# Mutating a minibinder against ribosomal protein uS15

The starting design was a 91-residue minibinder that laid its strands and third helix against the helices of bacterial small ribosomal subunit protein uS15. All structures and outcomes here were computed, by predicting each complex and assessing its interface, and none was measured.

Target sequence: MKYSKETSKIIQDAGIDANNVGSSEAQIALLTDRIRSLTEHVKLHKKDVHSRHGLVKLVSERRKQLKYLRKTKLDSYDTLITKLSIRGL

Starting design: DENIKLDLNDPKEVEKFLKIVEKKYEKSKEKVEKLIEEAKKKGAKELSAVLDEDYIYFLYTVKDDKGEPVSGVDVLRGDKLISLEEYLENQ

Predicted starting complex, target first:
Amino acid sequence: MKYSKETSKIIQDAGIDANNVGSSEAQIALLTDRIRSLTEHVKLHKKDVHSRHGLVKLVSERRKQLKYLRKTKLDSYDTLITKLSIRGL
Amino acid sequence: DENIKLDLNDPKEVEKFLKIVEKKYEKSKEKVEKLIEEAKKKGAKELSAVLDEDYIYFLYTVKDDKGEPVSGVDVLRGDKLISLEEYLENQ
């Protein structure tokens, strides 16, 4: 994945070290931003089946990363879901 | 992550899928049956299901009150079936 200034800002706004882009925390933050953007898109484009399938894939991927984070770093998991305002597992 | 595509006009495919739901999601079979029946009544020809452990995502296209196609995503978690948008807004 190529990293942009936008990517770094999303990670920093989540309270994650911008140098730690490969972490589960960073991936969850990036997925959350993409999920929120795509959710707004599908609200406006109700006939866009391809985007809805993409949204399901992103949500499922974030669930997998959240499961891994909770199993390996429970305190980080609790902090991150509060910071990102997402429901836990 | 299992992807299942159902022809809603083929009772054998629907019955086979409902057996999967019954085996894994016991109490939610009736809700899935109702979702399928309501989707069929609204013009849906097929339904896609993505199975993700304790979650099932249902993707379908129905017609609104004006006859226009509208696509939706519903999420089954345990015995609760809600739209994906509602699920994401309650996060």
């Amino acid at each position: 994945m190529k990293y942009s200034k936008e990517t770094s800002k999303i990670i920093q706004d989540a309270g994650i070290d911008a140098n730690n882009v490969g972490s589960s925390e960073a991936q969850i933050a990036l997925l959350t931003d993409r999920i929120r953007s795509l959710t707004e898109h599908v609200k406006l484009h109700k006939k866009d089946v391809h985007s809805r399938h993409g949204l399901v894939k992103l949500v499922s991927e974030r669930r997998k990363q959240l499961k891994y984070l909770r199993k390996t770093k429970l305190d980080s998991y609790d902090t991150l879901i509060t910071k990102l305002s997402i429901r836990g597992l | 992550d299992e992807n299942i595509k159902l022809d809603l006009n083929d009772p054998k495919e629907v019955e086979k899928f409902l057996k999967i739901v019954e085996k894994k999601y016991e109490k939610s079979k009736e809700k899935v049956e109702k979702l399928i029946e309501e989707a069929k009544k609204k013009g849906a020809k097929e339904l896609s299901a993505v199975l993700d452990e304790d979650y099932i995502y249902f993707l379908y296209t129905v017609k609104d009150d004006k006859g226009e196609p509208v696509s939706g995503v519903d999420v089954l978690r345990g015995d609760k079936l809600i739209s994906l948008e509602e699920y994401l807004e309650n996060q």

At the centre, binder Tyr57, Leu59 and Val73 gathered around target Val56, while binder Leu84 and Leu88 covered target Ile35, Leu55 and Val59 between them. Binder Asp1, Asp52, Glu53, Asp54 and Glu68 formed salt bridges with the target's lysines and arginine. Each step mutated the incumbent, the best design so far, and was compared with it.

## Step 1: Thr61Ile/Ser71Trp

Computed binding went down sharply. On strand 4, Ser71 had paired backbones with target Lys46 and hydrogen-bonded to target Arg52, while Thr61 on strand 3 grazed target Val49. The variant had no reliable pose, but tryptophan may have been too bulky for this close approach.

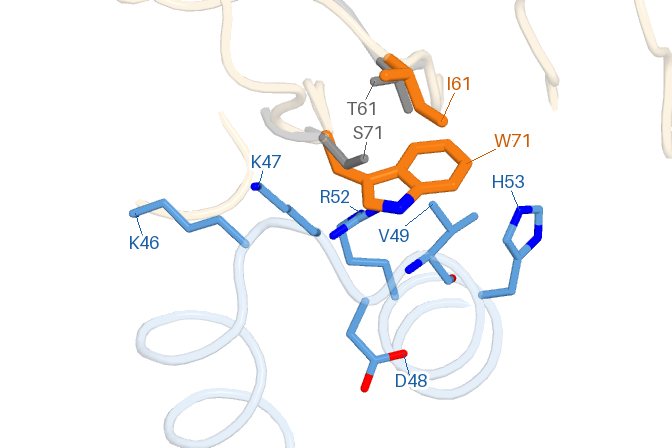
Thr61Ile/Ser71Trp laid onto the incumbent's pose near target Lys46, Val49 and Arg52, with old side chains gray, new ones orange and target residues blue. Throughout, dashed lines are the polar contacts of just the one model drawn; only those that persist from model to model count as bonds in the text.

## Step 2: Leu84Trp/Gln91Asp

This pair underperformed in silico. Leu84 in helix 3 had rested on target Leu55, and the terminal Gln91 had hydrogen-bonded to target Arg62. The new contacts were uncertain; the indole may have crowded the helix, or the shorter aspartate may have fallen out of reach.

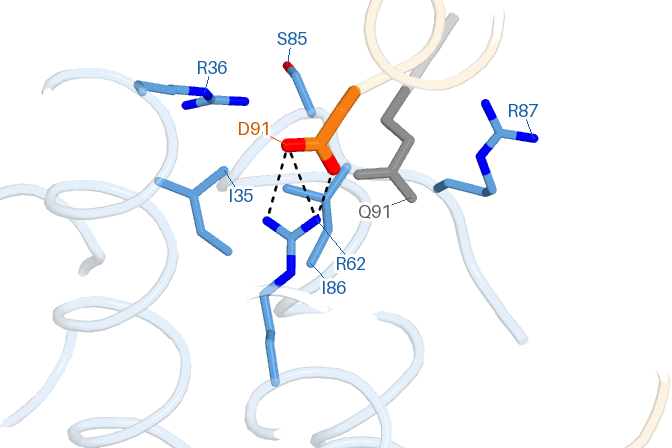
Gln91Asp beside target Arg62, Ile86 and Arg87.

## Step 3: Asp1Met/Leu84Lys

Computed binding went down, and the complex could not be modelled with confidence. Methionine removed the N-terminal acid that had paired with target Lys64. Lysine put a charge where Leu84 had met target Leu55, plausibly a poor match for a nonpolar surface.

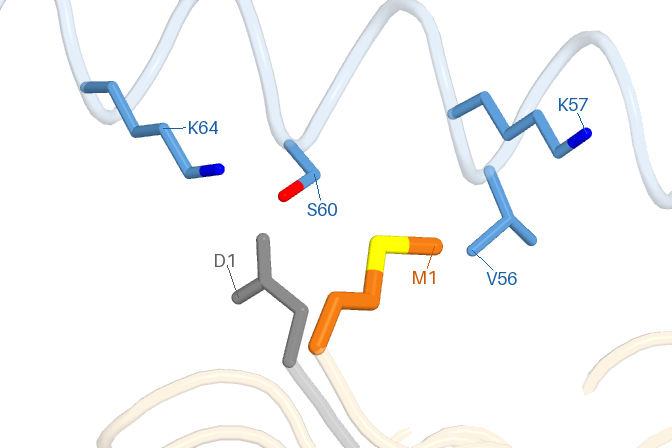
Asp1Met near target Ser60 and Lys64.

## Step 4: Thr61Ser/Pro69Gly

The variant underperformed the incumbent in silico. Thr61 and strand 4's Pro69 had only brushed target Val49 and Lys47, respectively, and no dependable pose emerged, so contacts explained little. Serine and glycine may have made the strands too flexible.

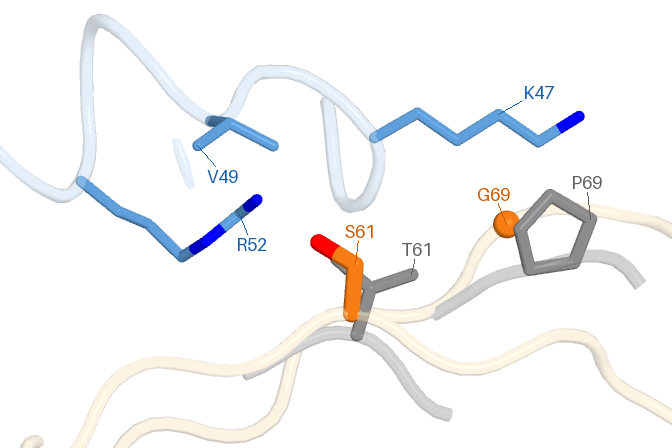
Thr61Ser/Pro69Gly overlaid on the incumbent's pose, with target Lys47, Val49 and Arg52.

## Step 5: Val50Ala/Asn90Asp

Computed binding fell. Val50 on strand 2 had lain at the edge of target Val56, and Asn90 in the tail had skimmed target Arg87. These faint contacts and the variant's uncertain placement left the cause open, although alanine generally supports a strand less well than valine.

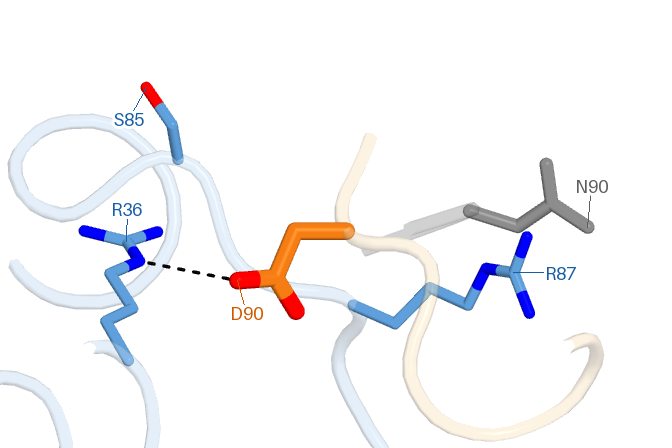
Asn90Asp with target Arg36, Ser85 and Arg87.

## Step 6: Tyr57Trp/Leu88Tyr

These mutations underperformed badly in silico. Tyr57 on strand 3 had covered target Val56 and Val59, and Leu88 in helix 3 had nestled among target Ile35, Leu55 and Val59. No convincing pose was found, perhaps because larger rings overfilled this hydrophobic patch.

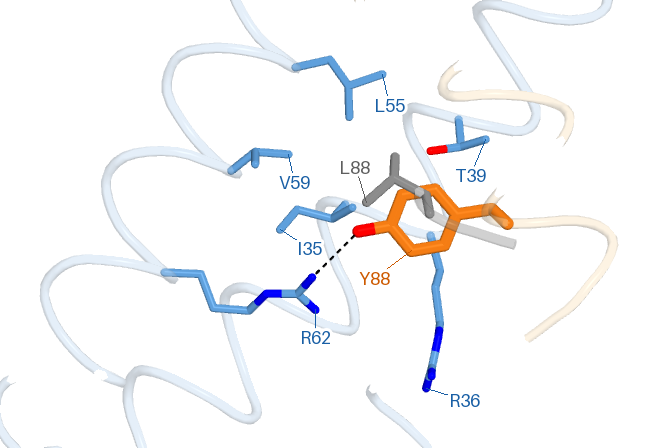
Leu88Tyr among target Ile35, Leu55 and Val59.

## Step 7: Leu59Arg/Glu68Ala

Computed binding dropped steeply, leaving no trustworthy pose. Leu59 on strand 3 had lain against target His53 and Val56, and Glu68 on strand 4 had paired with target Lys47. Adding a positive charge while removing an acid probably suited this basic surface poorly.

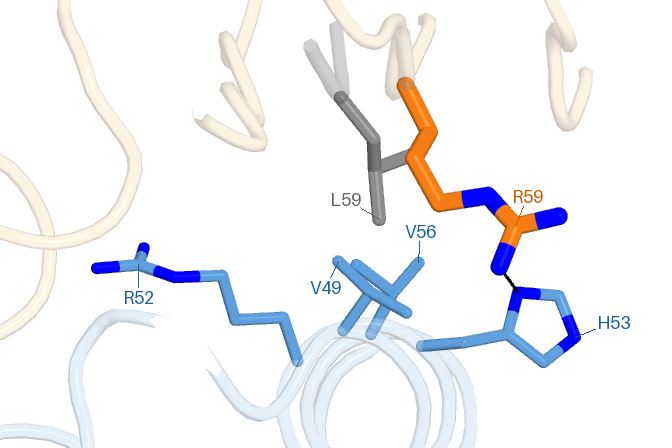
Leu59Arg facing target Arg52, His53 and Val56.

## Step 8: Tyr55His/Leu59Gln

In silico, this variant underperformed. Tyr55 on strand 3 had leaned on target Arg63, near Leu59's contact with target Val56. The new arrangement was unresolved, but a smaller ring and a polar amide would both offer less nonpolar surface for packing.

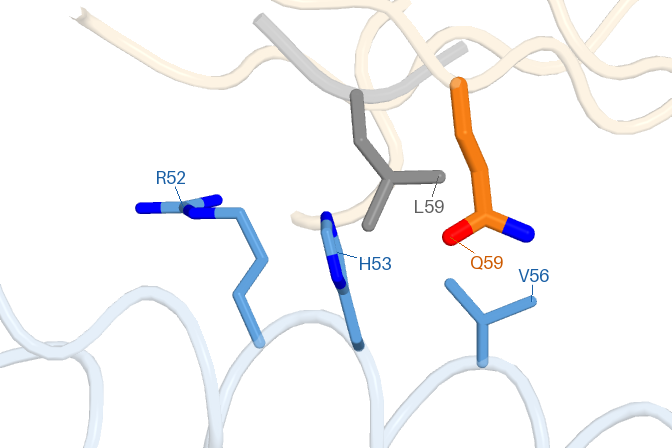
Leu59Gln near target Arg52, His53 and Val56.

## Step 9: Tyr57Leu/Leu59Gly

Computed binding went far down, and the starting design remained the incumbent. Both original side chains had covered target Val56. The variant could not be placed reliably; losing a ring and an entire side chain probably hollowed out the centre of the interface.

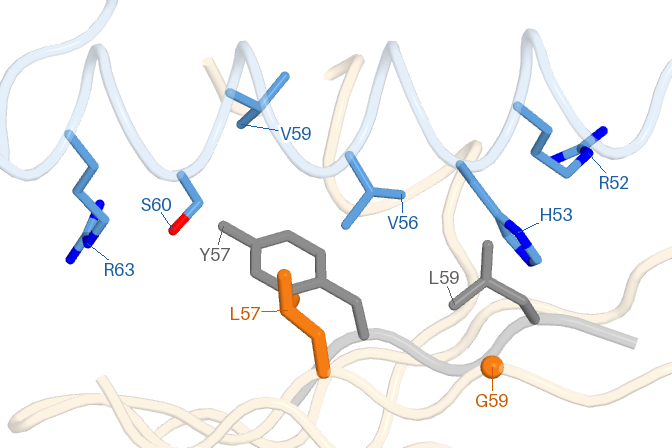
Tyr57Leu/Leu59Gly opposite target His53, Val56 and Val59.

## Step 10: Asp1Ser/Pro69Glu

Computed binding went up markedly, and both mutations were carried forward. Ser1 gave up the salt bridge to target Lys64 and made no lasting contact, while Glu69, like the proline, only grazed target Lys47. Nearby, the backbone of binder Ser71 gained a hydrogen bond to target Arg52.

Glutamate may have let strand 4 settle against this basic region without the floppiness of the glycine tried earlier. Neither mutation was tested alone, however, so the credit could not be divided.

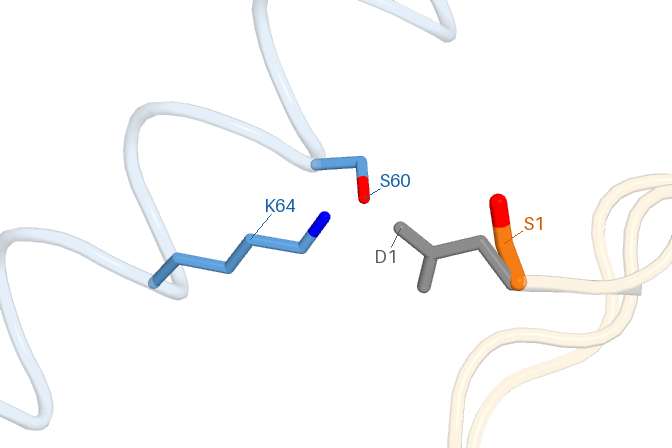
Asp1Ser near target Ser60 and Lys64.

## Step 11: Tyr57Arg/Glu85Met

The pair greatly underperformed the new incumbent in silico and gave no credible pose. Arginine replaced the ring over target Val56 and Val59, possibly bringing a like charge close to target Arg63. Methionine removed a helix 3 acid that had lightly touched target Arg52.

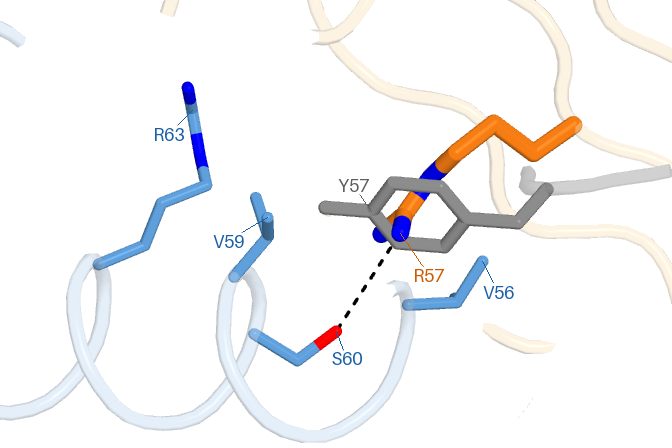
Tyr57Arg with target Val56, Val59 and Arg63.

## Step 12: Tyr55Asp/Tyr57Leu

Computed binding fell heavily. Strand 3 lost the rings that had rested on target Arg63, Val56 and Val59, and the resulting pose was uncertain. Together with step 9, this suggested that leucine could not stand in for Tyr57, though each case included a second mutation.

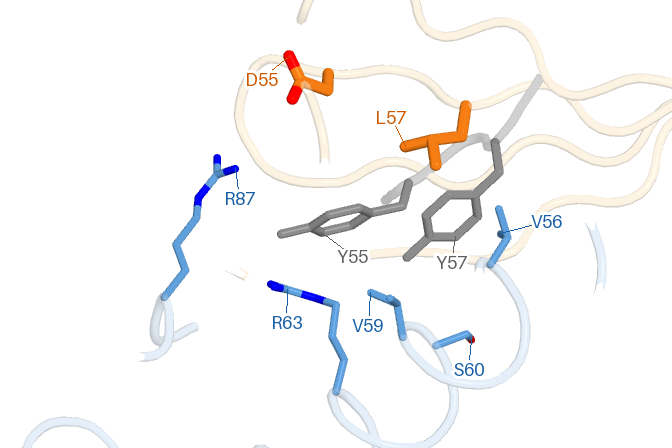
Tyr55Asp/Tyr57Leu across from target Val56, Val59 and Arg63.

## Step 13: Leu59Ile/Gly72Arg

This variant outperformed in silico and became the incumbent. Ile59 kept leucine's contacts with target His53 and Val56, and Arg72 on strand 4 touched target Arg52 as faintly as glycine had. The contacts therefore did not explain the gain. Both new residues favor strands more than their predecessors do, which may have steadied the sheet.

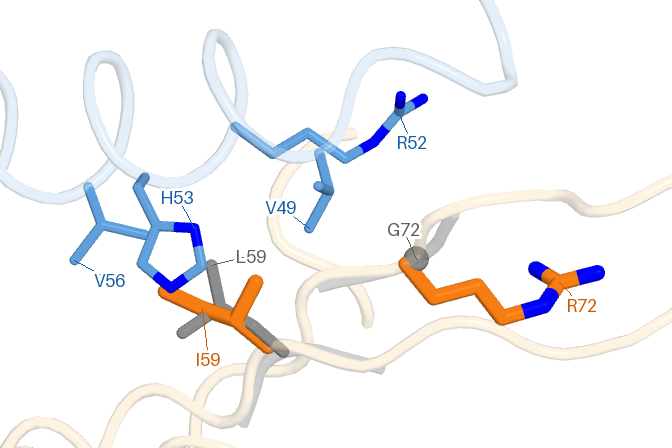
Leu59Ile/Gly72Arg beside target Arg52, His53 and Val56.

## Step 14: Leu84Phe/Asn90Gln

Computed binding went down. Phe84 still met target Leu55 but traded target Val59 for Val56, while Gln90 stayed at the fringe of target Arg87. Binder Tyr87 shifted from target Arg87 to Val59, and binder Leu88 lost its packing against target Ile35 and Val59. The larger ring may have nudged helix 3 out of its seat.

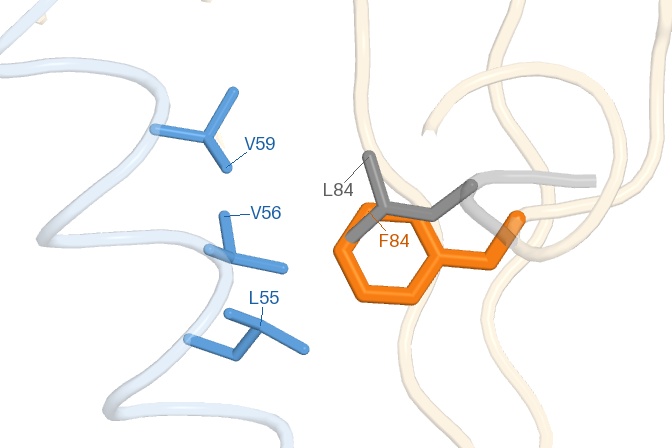
Leu84Phe against target Leu55, Val56 and Val59.

## Step 15: Lys24Met/Val73Thr

Computed binding rose, and both mutations joined the incumbent. Position 24 in helix 1 had no persistent target contact before or after. On strand 4, Thr73 exchanged valine's packing against target Arg52 and Val56 for a hydrogen bond to that arginine.

Elsewhere, binder Tyr57 gained a hydrogen bond to target Arg63, binder Ser71 gained one to the backbone of target Lys46, and binder Ile59 reached target Arg52. Binder Asp54 lost its salt bridge to target Arg63. Threonine's hydroxyl on a valine-like frame plausibly suited this polar edge, although an indirect effect of Met24 could not be excluded.

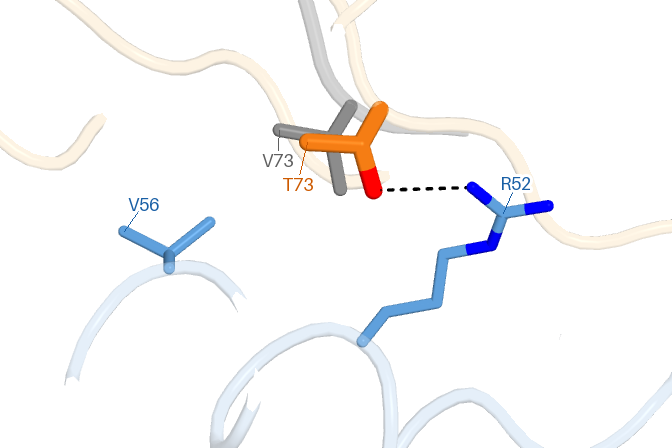
Val73Thr next to target Arg52 and Val56.

## Step 16: Tyr87Arg/Leu88Tyr

The variant underperformed in silico by a wide margin. In helix 3, the new arginine lost tyrosine's light touch on target Arg87, and Tyr88 kept target Val59 but lost target Ile35. Hydrogen bonds from binder Tyr57 to target Arg63 and from the binder's Asn90 backbone to target Arg87 also vanished, though binder Asp52 and Asp54 gained contacts with target Arg63. As in step 6, tyrosine may have fitted leucine's niche poorly.

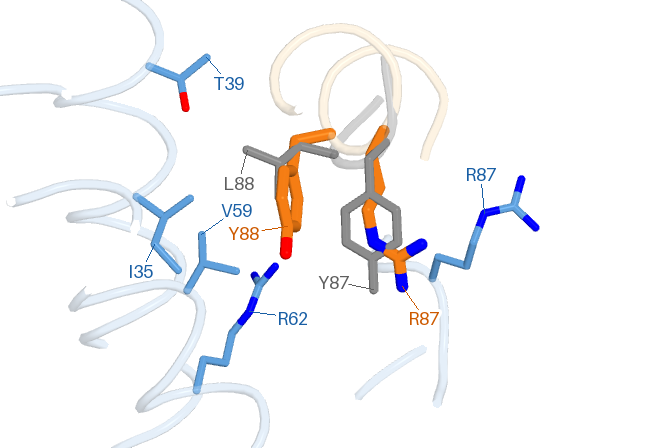
Tyr87Arg/Leu88Tyr near target Ile35, Val59 and Arg87.

## Step 17: Tyr55Asp/Glu68Met

Computed binding declined. Asp55 replaced ring packing with a salt bridge to target Arg63, while Met68 gave up the bridge to target Lys47. Binder Asp54 gained bridges to target Arg63 and Lys67, but that arginine lost its bridge to binder Asp52 and its hydrogen bond to binder Tyr57, and now lay close to binder Arg77. The new ion pairs apparently did not repay these costs.

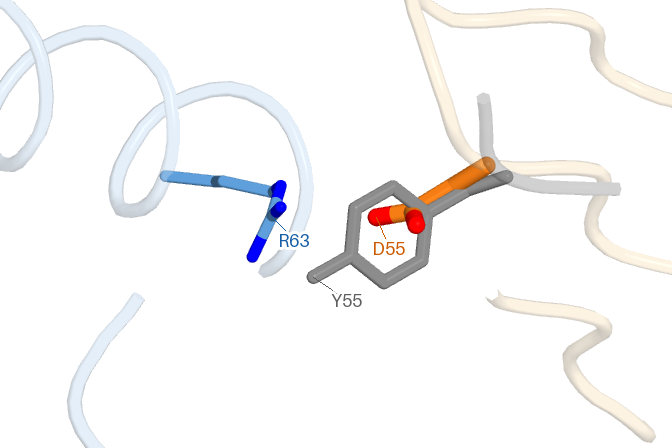
Tyr55Asp beside target Arg63.

## The resulting design

The best design came from step 15 and far outperformed the start in silico. It carried Asp1Ser/Lys24Met/Leu59Ile/Pro69Glu/Gly72Arg/Val73Thr, and its interface was predicted with confidence.

Final sequence: SENIKLDLNDPKEVEKFLKIVEKMYEKSKEKVEKLIEEAKKKGAKELSAVLDEDYIYFIYTVKDDKGEEVSRTDVLRGDKLISLEEYLENQ

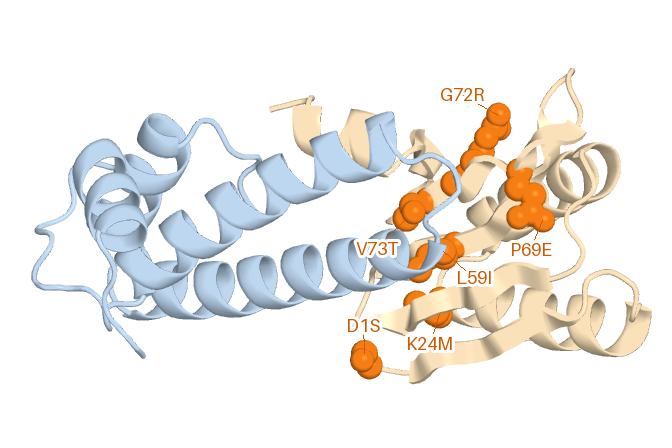
The whole final complex, with the target pale blue, the binder pale orange and side chains that differ from the start as orange spheres.

## What this target wants from a binder

Because mutations came in pairs, the preferences of single positions remained inferences. The predictions favored a closely fitted hydrophobic centre over target Ile35, Leu55, Val56 and Val59. On the binder, that meant tyrosine at 57, a branched aliphatic residue such as isoleucine at 59, and leucines at 84 and 88.

Around this centre, they favored small hydroxyl residues at binder positions 71 and 73 to hydrogen-bond with target Arg52, and a tyrosine at 55 to lie against target Arg63. Binder Asp52, Glu53, Glu68 and Glu85 supplied acids for target Arg63, Lys67, Lys47 and Arg52, respectively.

The predictions disfavored variants that put bulkier rings, positive charges or cavities in the centre, or that removed the binder's Glu68. An extra salt bridge did not guarantee better computed binding, and every gain came with the central side chains kept or changed only conservatively.